# Substitutions in a nanobody against a SLOW GREEN 1-like protein

The target is Protein SLOW GREEN 1, chloroplastic-like, from the flowering plants (Mesangiospermae). The site is a mostly helical surface that mixes acidic and polar side chains with tyrosines and aliphatic residues.

Target sequence: MIQGLAMVMHKNHEGPAVFEMLDRALELARSEKKVNEERNIRILTAQMHVVKGELEEALEKFQALINENPRDFRPYLCQGIVYSLLDKEKEALEQFEIYQSLVPEEFPQKKFLDDVILSARTESKQQLEKELQS

Starting nanobody (VHH): EVQLLESGGGEVQPGGSLRLSCAASGFTISSATMSWYRQAPGKQREWVSVITGDGNIDYAESVKGRFTISRDNAKNTLYLQMSSLRAEDTAVYYCTSLQWKPDSGGRTKMYWGQGTLVTVKP

Backbone model:
């Protein structure tokens, strides 16, 4: 799940068709009352907003997911990544701390997720430098 | 200004009971997701139990059936009733709050108390 976030954020360029597919999958999951599938699709949809650079909308979508299930660690990790991309280090660290409090220590992808956090912080520095040069 | 103050820790024999309290100030506990965490010496902090603002309750598998989370909204106090205590329950217990407010920058924040030590004698 979160592994897919990192890959999507670094590799995906196919915005509108992906959103239409995700909207259709979301409608199906809701009509069949598959709550876990619905949340997975909404996480992915919010991640696609990050890929498109729609960072404020992504933060809002992750926050809605948090408000509905405050114990789900995934949106906090994603918000931390988005705040890192916005060069808001304090806010990023605060959301990463909540993620760390919620994720089980034995979670098999924890090491990978730590690398994703570090990568997002590096990318935010590079993106800021590009914006200053343009 | 958010403060969480735990109390009720102490030494107890195996099979014994303790009730932990967490007095909250600076917010209303019924508007937040309240949790207990614990950390044994040399181990990672682990989740114990949660009560959400709308009253949903859950427990870590290791404490299910032995611990009961509750709150008293009039006293703004969170409780953890622990029974059938075992040596592996020895830890510092922390009260936590996950809160979202419209004016908190649009994000949820987490608050921690100082902890209260529970020791279950061998």
């Amino acid at each position: 799940m979160i592994q897919g976030l990192a890959m999507v954020m670094h590799k995906n360029h196919e915005g509108p068709a992906v959103f239409e597919m995700l909207d259709r999958a979301l409608e199906l999951a809701r009509s069949e009352k598959k709550v876990n599938e619905e949340r997975n699709i909404r996480i992915l949809t919010a991640q696609m907003h990050v890929v498109k650079g729609e960072l404020e909308e992504a933060l809002e979508k992750f926050q809605a997911l948090i408000n509905e299930n405050p114990r789900d660690f995934r949106p906090y990790l994603c918000q931390g990544i988005v705040y890192s991309l916005l060069d808001k280090e304090k806010e990023a660290l605060e959301q990463f701390e909540i993620y760390q409090s919620l994720v089980p220590e034995e979670f098999p992808q924890k090491k990978f997720l730590d690398d994703v956090i570090l990568s997002a912080r590096t990318e935010s520095k590079q993106q800021l430098e590009k914006e200053l040069q343009s | 200004e958010v403060q969480l103050l735990e109390s009720g820790g102490g030494e107890v024999q195996p099979g014994g009971s303790l009730r932990l309290s967490c007095a909250a100030s600076g917010f209303t506990i019924s508007s937040a997701t309240m949790s207990w965490y614990r950390q044994a010496p040399g181990k990672q902090r682990e989740w114990v139990s949660v009560i959400t603002g709308d009253g949903n309750i859950d427990y870590a598998e290791s404490v299910k059936g032995r611990f009961t989370i509750s709150r008293d909204n009039a006293k703004n106090t969170l409780y953890l009733q622990m029974s059938s205590l075992r040596a592996e329950d020895t830890a510092v217990y922390y009260c936590t709050s996950l809160q979202w407010k419209p004016d908190s920058g649009g994000r949820t924040k987490m608050y921690w108390g100082q902890g209260t030590l529970v020791t279950v004698k061998p």

Residues are numbered sequentially along each chain, not by an antibody scheme. No experiment stands behind these structures or binding outcomes; all are computed predictions.

At the start, the binder's CDR3 lies against the target's helices through L98, W100, R107, T108 and M110. Binder T33 (CDR1), W47 (framework) and V50 (CDR2) meet the target loop at P70 and R71, while framework Y37 hydrogen-bonds to the backbone of target S101. Each trial makes one substitution in the parent sequence, meaning the best binder design so far.

## Trial 1: T108S

On a quick pass, T108S seems to hurt predicted binding badly. Binder T108 hydrogen-bonds to target Q63 through both backbone and side chain, and rests against target Y76. Serine keeps the hydroxyl but lacks the methyl group, and the variant cannot be placed reliably on the target. The methyl may supply packing or orient the hydroxyl.

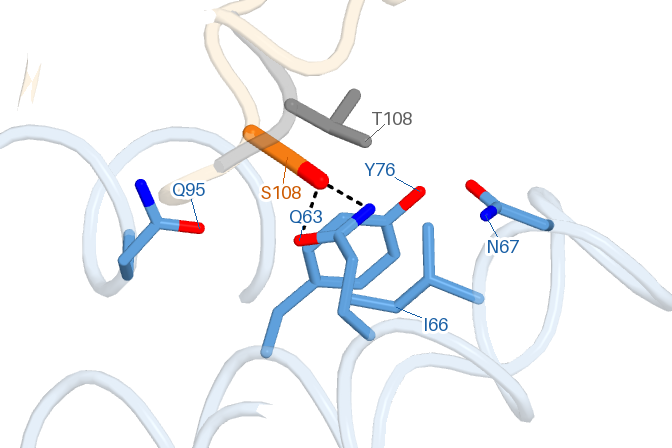
T108S, with the old side chain in gray, the new one in orange, and target residues including Q63 and Y76 in blue. Each close-up shows one of several predicted models, with close polar atoms joined by dashes; the text follows the consensus of the predictions, so the two can differ.

## Trial 2: K109T

With K109T, the binder is predicted to bind much less avidly. Binder K109 only grazes target E94 and I98, yet the threonine variant has no dependable bound model. Such light contacts do not explain so large a loss.

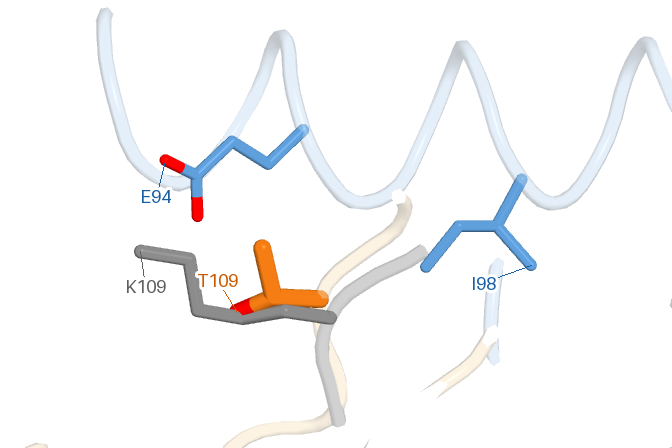
K109T beside target E94 and I98.

## Trial 3: R107K

Judged against the parent sequence, the R107K variant's modelled hold is far looser. Binder R107 lies against target Y83, E91 and Q95 and forms a salt bridge with E94. Lysine keeps the charge but yields no trustworthy placement, which suggests that arginine's reach or flat guanidinium group matters.

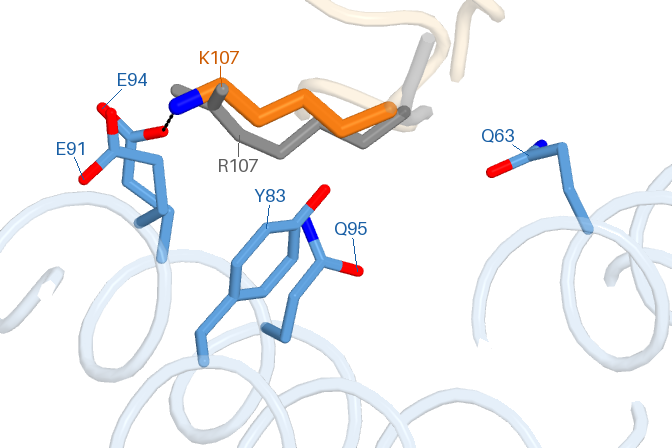
R107K among target Y83, E91, E94 and Q95.

## Trial 4: G106S

Under G106S, interaction with the target is expected to be favoured. Binder position 106 only brushes target Q63 before and after, so no new contact accounts for the gain. Serine is less flexible than glycine and may steady the loop next to binder R107. G106S enters the parent sequence.

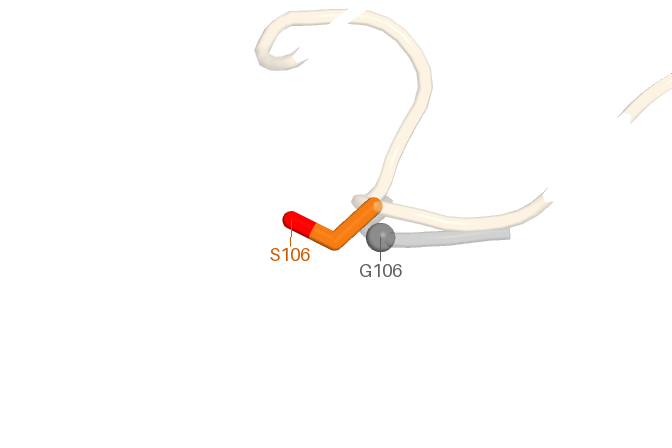
G106S, with no target residue near enough to draw.

## Trial 5: R107Y

At first look, R107Y seems to hurt computed binding. Tyrosine still lies against target Y83, E91 and Q95, but meets E94 with packing and a hydrogen bond in place of the salt bridge. The backbone of binder T108 gains a hydrogen bond to target Q95, while binder K109 comes close to the like charge of target K90. Poorer electrostatics probably outweigh the added bond.

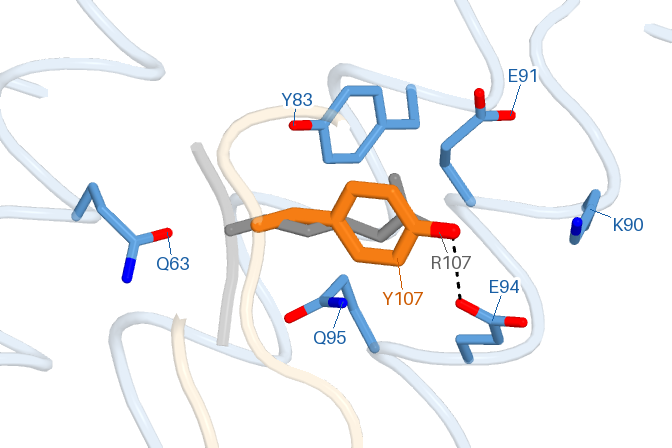
R107Y with target Y83, K90, E91, E94 and Q95.

## Trial 6: T108V

With T108V, the binder may well bind far less avidly, according to the prediction. Valine has threonine's shape but no hydroxyl to offer target Q63, and no convincing complex emerges. Read alongside T108S, this suggests that the position needs the hydroxyl and the methyl together.

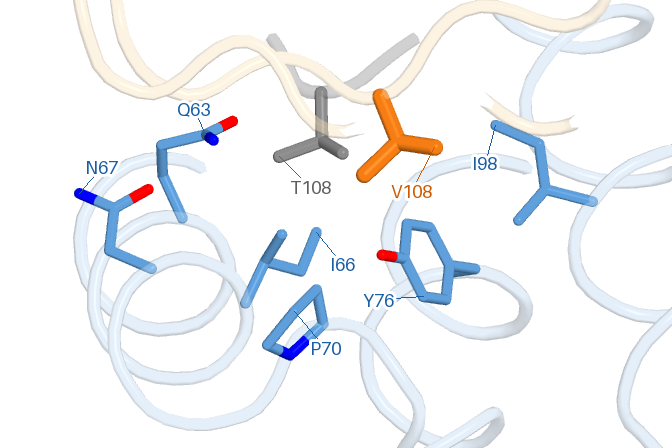
T108V near target Q63, I66 and Y76.

## Trial 7: R107N

Compared with the parent sequence, R107N has a much looser predicted grip. Asparagine is neutral and probably too short to span arginine's contacts with target Y83, E91, E94 and Q95. How this variant would sit on the target remains unresolved.

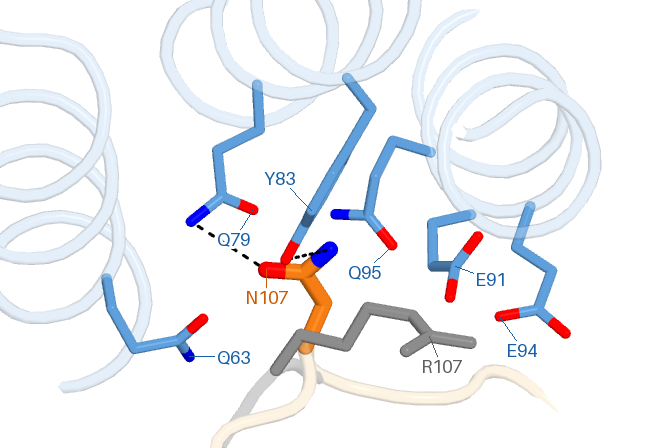
R107N with target Y83, E91, E94 and Q95.

## Trial 8: M110E

Under M110E, the modelled interaction is strongly disfavoured. Binder M110 nestles against target I98 and S101, whereas the glutamate variant finds no reliable binding position. A carboxylate is likely costly to bury against isoleucine, and nearby target E97 may repel it.

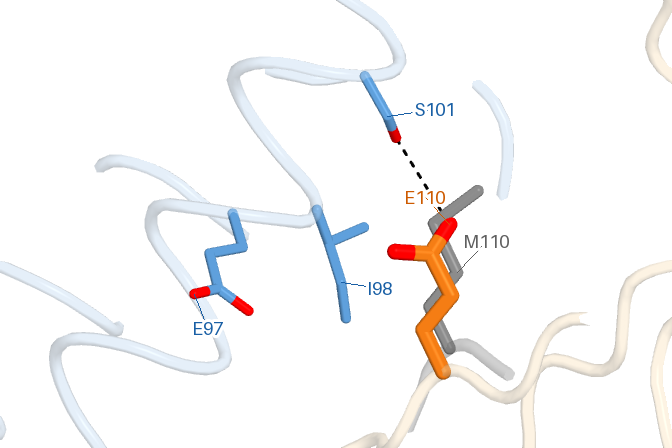
M110E beside target E97, I98 and S101.

## Trial 9: S104D

A quick pass on S104D suggests that it helps predicted binding. Neither serine nor aspartate keeps a lasting contact with the target, so the contacts leave the gain unexplained. Aspartate often suits turns and might favour the bound shape of CDR3. S104D is carried forward, making the parent sequence S104D+G106S.

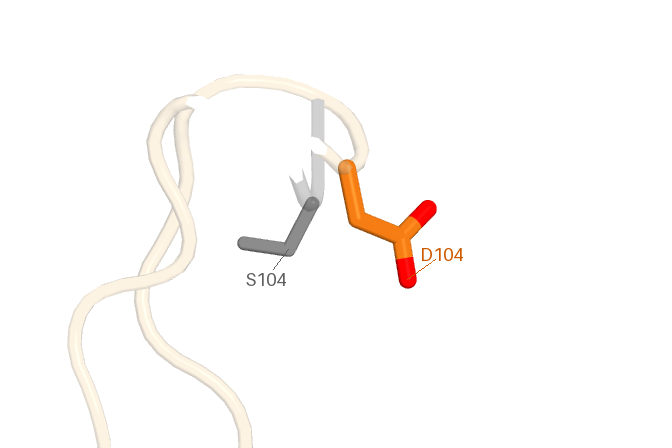
S104D, with no target residue within drawing distance.

## Trial 10: R107Q

With R107Q, the binder is expected to bind much less avidly. Glutamine retains the packing against target Y83, E91 and Q95, and hydrogen-bonds to E94, Q95 and the backbone of E91. Arginine's salt bridge to target E94 is gone, although binder K109 now forms one there. Apparently neither the neutral hydrogen bonds nor the relocated charge pair can stand in for arginine.

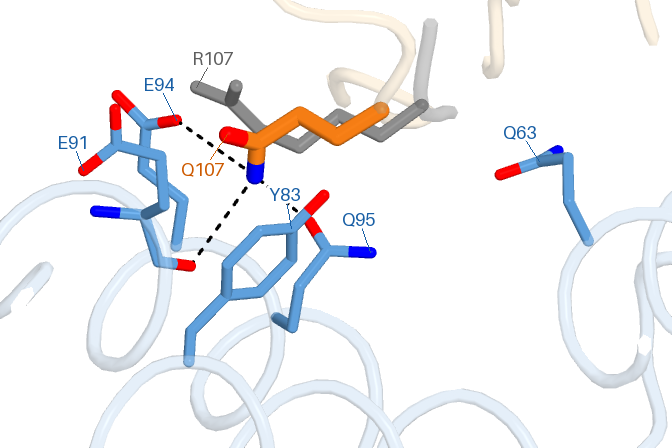
R107Q among target Y83, E91, E94 and Q95.

## Trial 11: K109S

Set against the parent sequence, the K109S variant's computed hold is looser. Lysine and serine both just skim target I98, so direct contacts offer no explanation. Serine and threonine each remove a positive charge near an acidic helix, which may underlie both losses. Threonine's branching could account for its heavier penalty.

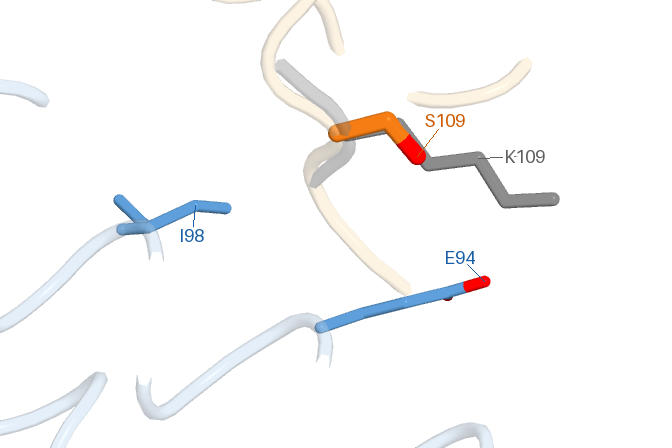
K109S beside target E94 and I98.

## Trial 12: G105L

Under G105L, interaction is predicted to be heavily disfavoured. Binder position 105 has only a glancing contact with target Y83 as either residue. The cause may lie within the loop, which could need a backbone shape open to glycine or lack room for leucine.

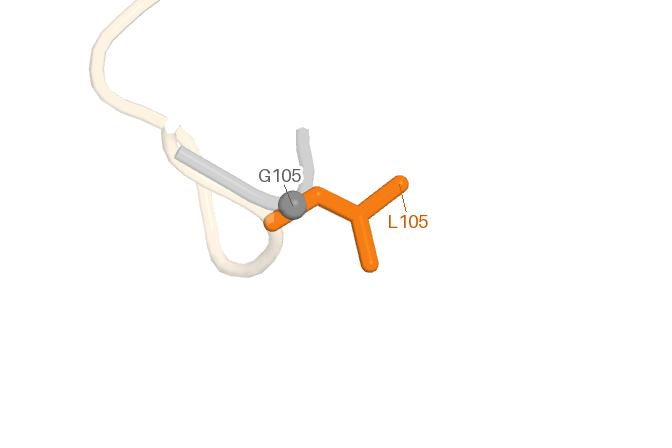
G105L, with no target residue close enough to show.

## Trial 13: S106N

On a first reading, S106N seems to help modelled binding. Binder S106 brushes target Q63, and asparagine reaches E60 as well, though both contacts are faint. The longer polar side chain may suit this edge of the site, or asparagine's ease in turns may benefit the loop. S106N is kept alongside S104D.

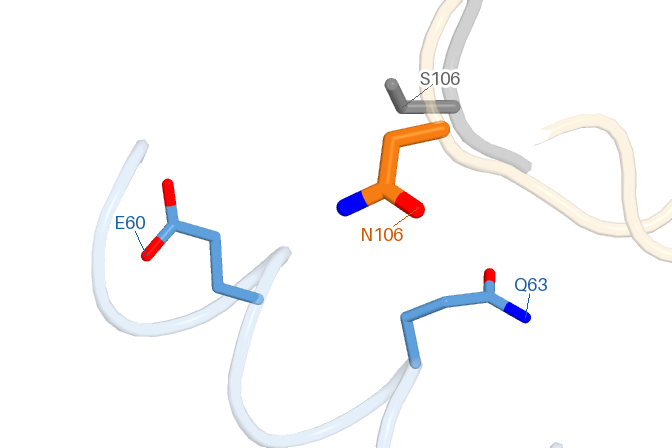
S106N near target E60 and Q63.

## Trial 14: R107W

With R107W, the prediction is for far less avid binding. In the current parent sequence, binder R107 rests on target Y83 and E91, pairs with E94 and hydrogen-bonds to Q95. The tryptophan variant gives no credible bound arrangement. Its ring cannot form the salt bridge and may be too bulky here.

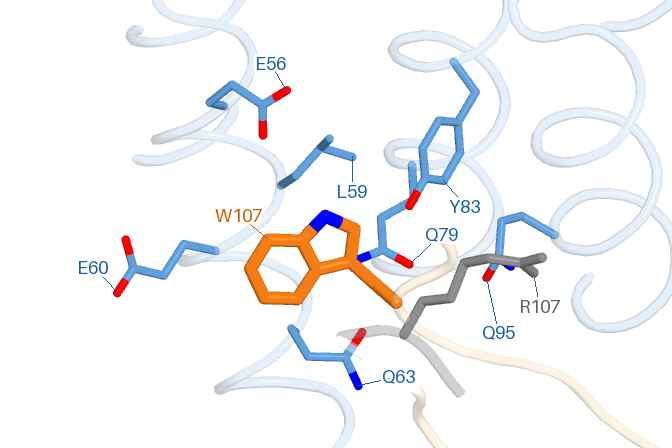
R107W with target residues including Q63, Q79, Y83 and Q95.

## Trial 15: L98I

Relative to the parent sequence, the L98I variant's predicted hold is far looser. The binder's leucine sits against the target's I98, whereas the new isoleucine only grazes target P70 and Y76. Binder R107 also loses its hydrogen bond to target Q95, and binder T108 its backbone bond to target Q63. Moving the branch closer to the backbone appears to disturb the seating of CDR3.

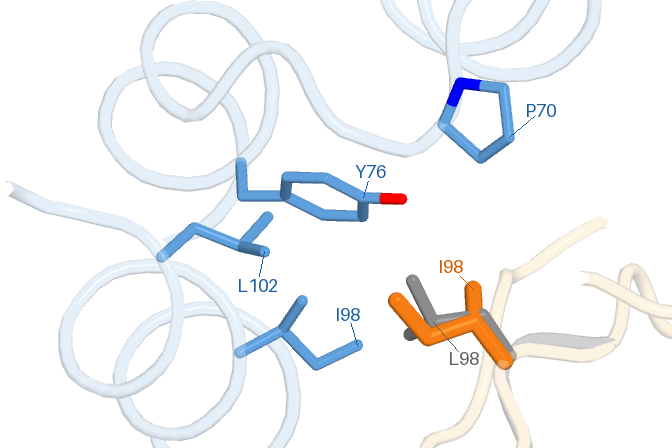
Binder L98I with target P70, Y76, I98 and L102.

## Trial 16: R107E

Under R107E, the computed interaction is sharply disfavoured, and the binder's placement is uncertain. Glutamate puts a negative charge where arginine lies beside target E91 and E94, probably turning attraction into repulsion.

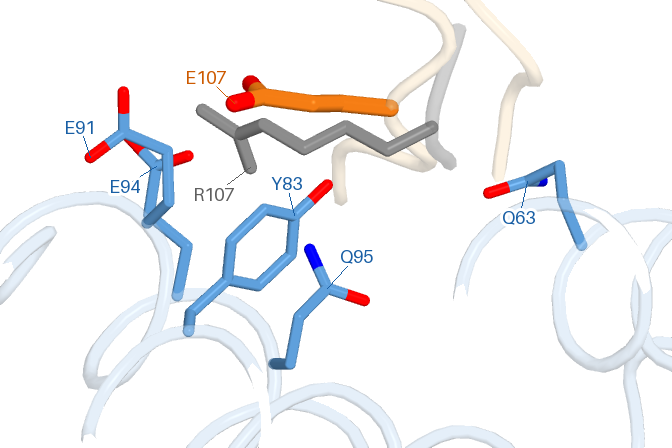
R107E among target Y83, E91, E94 and Q95.

## Trial 17: R107K

A fresh pass on R107K, now with binder D104 and N106 present, again points to much weaker predicted binding. As before, no reliable complex results. Charge alone seems unable to reproduce arginine's combination of packing on target Y83 and bonding to E94 and Q95.

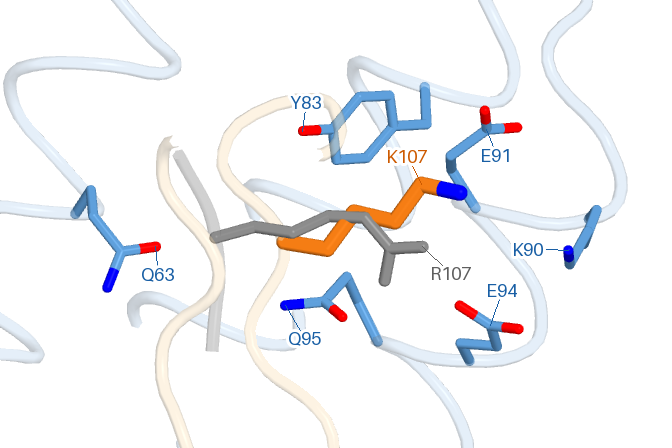
R107K laid onto the earlier design's pose, with target Y83, E91, E94 and Q95.

## The resulting design

The best design is S104D+G106N relative to the start, with position 106 reached by way of serine.

Final sequence: EVQLLESGGGEVQPGGSLRLSCAASGFTISSATMSWYRQAPGKQREWVSVITGDGNIDYAESVKGRFTISRDNAKNTLYLQMSSLRAEDTAVYYCTSLQWKPDDGNRTKMYWGQGTLVTVKP

It is predicted to bind far better than the start, and its interface is modelled with confidence. Binder W100 now also meets target N67, T108 also meets target I66, R107 hydrogen-bonds to target Q95, and T33 rests on target R71 instead of P70.

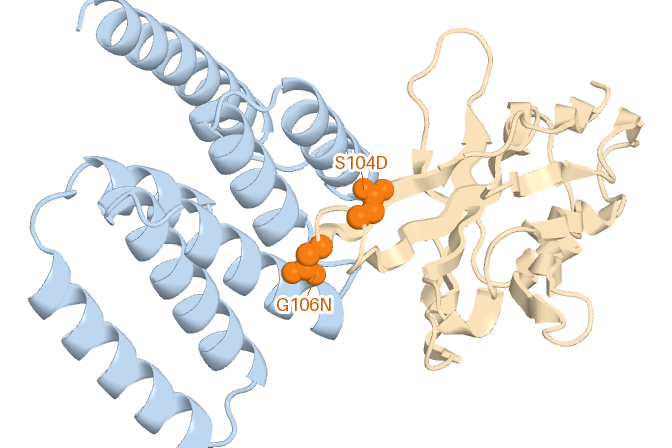
The whole final complex, with the target in pale blue, the binder in pale orange and the S104D+G106N side chains as orange spheres.

## What this target wants from a binder

The predictions favour a CDR3 that keeps its closely fitted core. Binder position 107 calls for arginine, which combines packing with a salt bridge to target E94. Tyrosine is the least damaging replacement tried, but still a loss. Position 108 calls for threonine, bonding to target Q63 and packing against I66 and Y76. Binder L98 and M110 provide hydrophobic cover for target I98. Binder T33, Y37, W47, V50 and W100 complete the interface, but their preferences are untested.

The predicted gains come from small polar residues with little or no target contact, aspartate at binder 104 and asparagine at 106, possibly through loop shape. Light contact does not make a position free to change, however, since binder G105 and K109 outperform the replacements tried. The predictions argue against bulk at 105, loss of the positive charge at 109, acidic residues at 107 or 110, and even the conservative-looking R107K, T108S, T108V and L98I.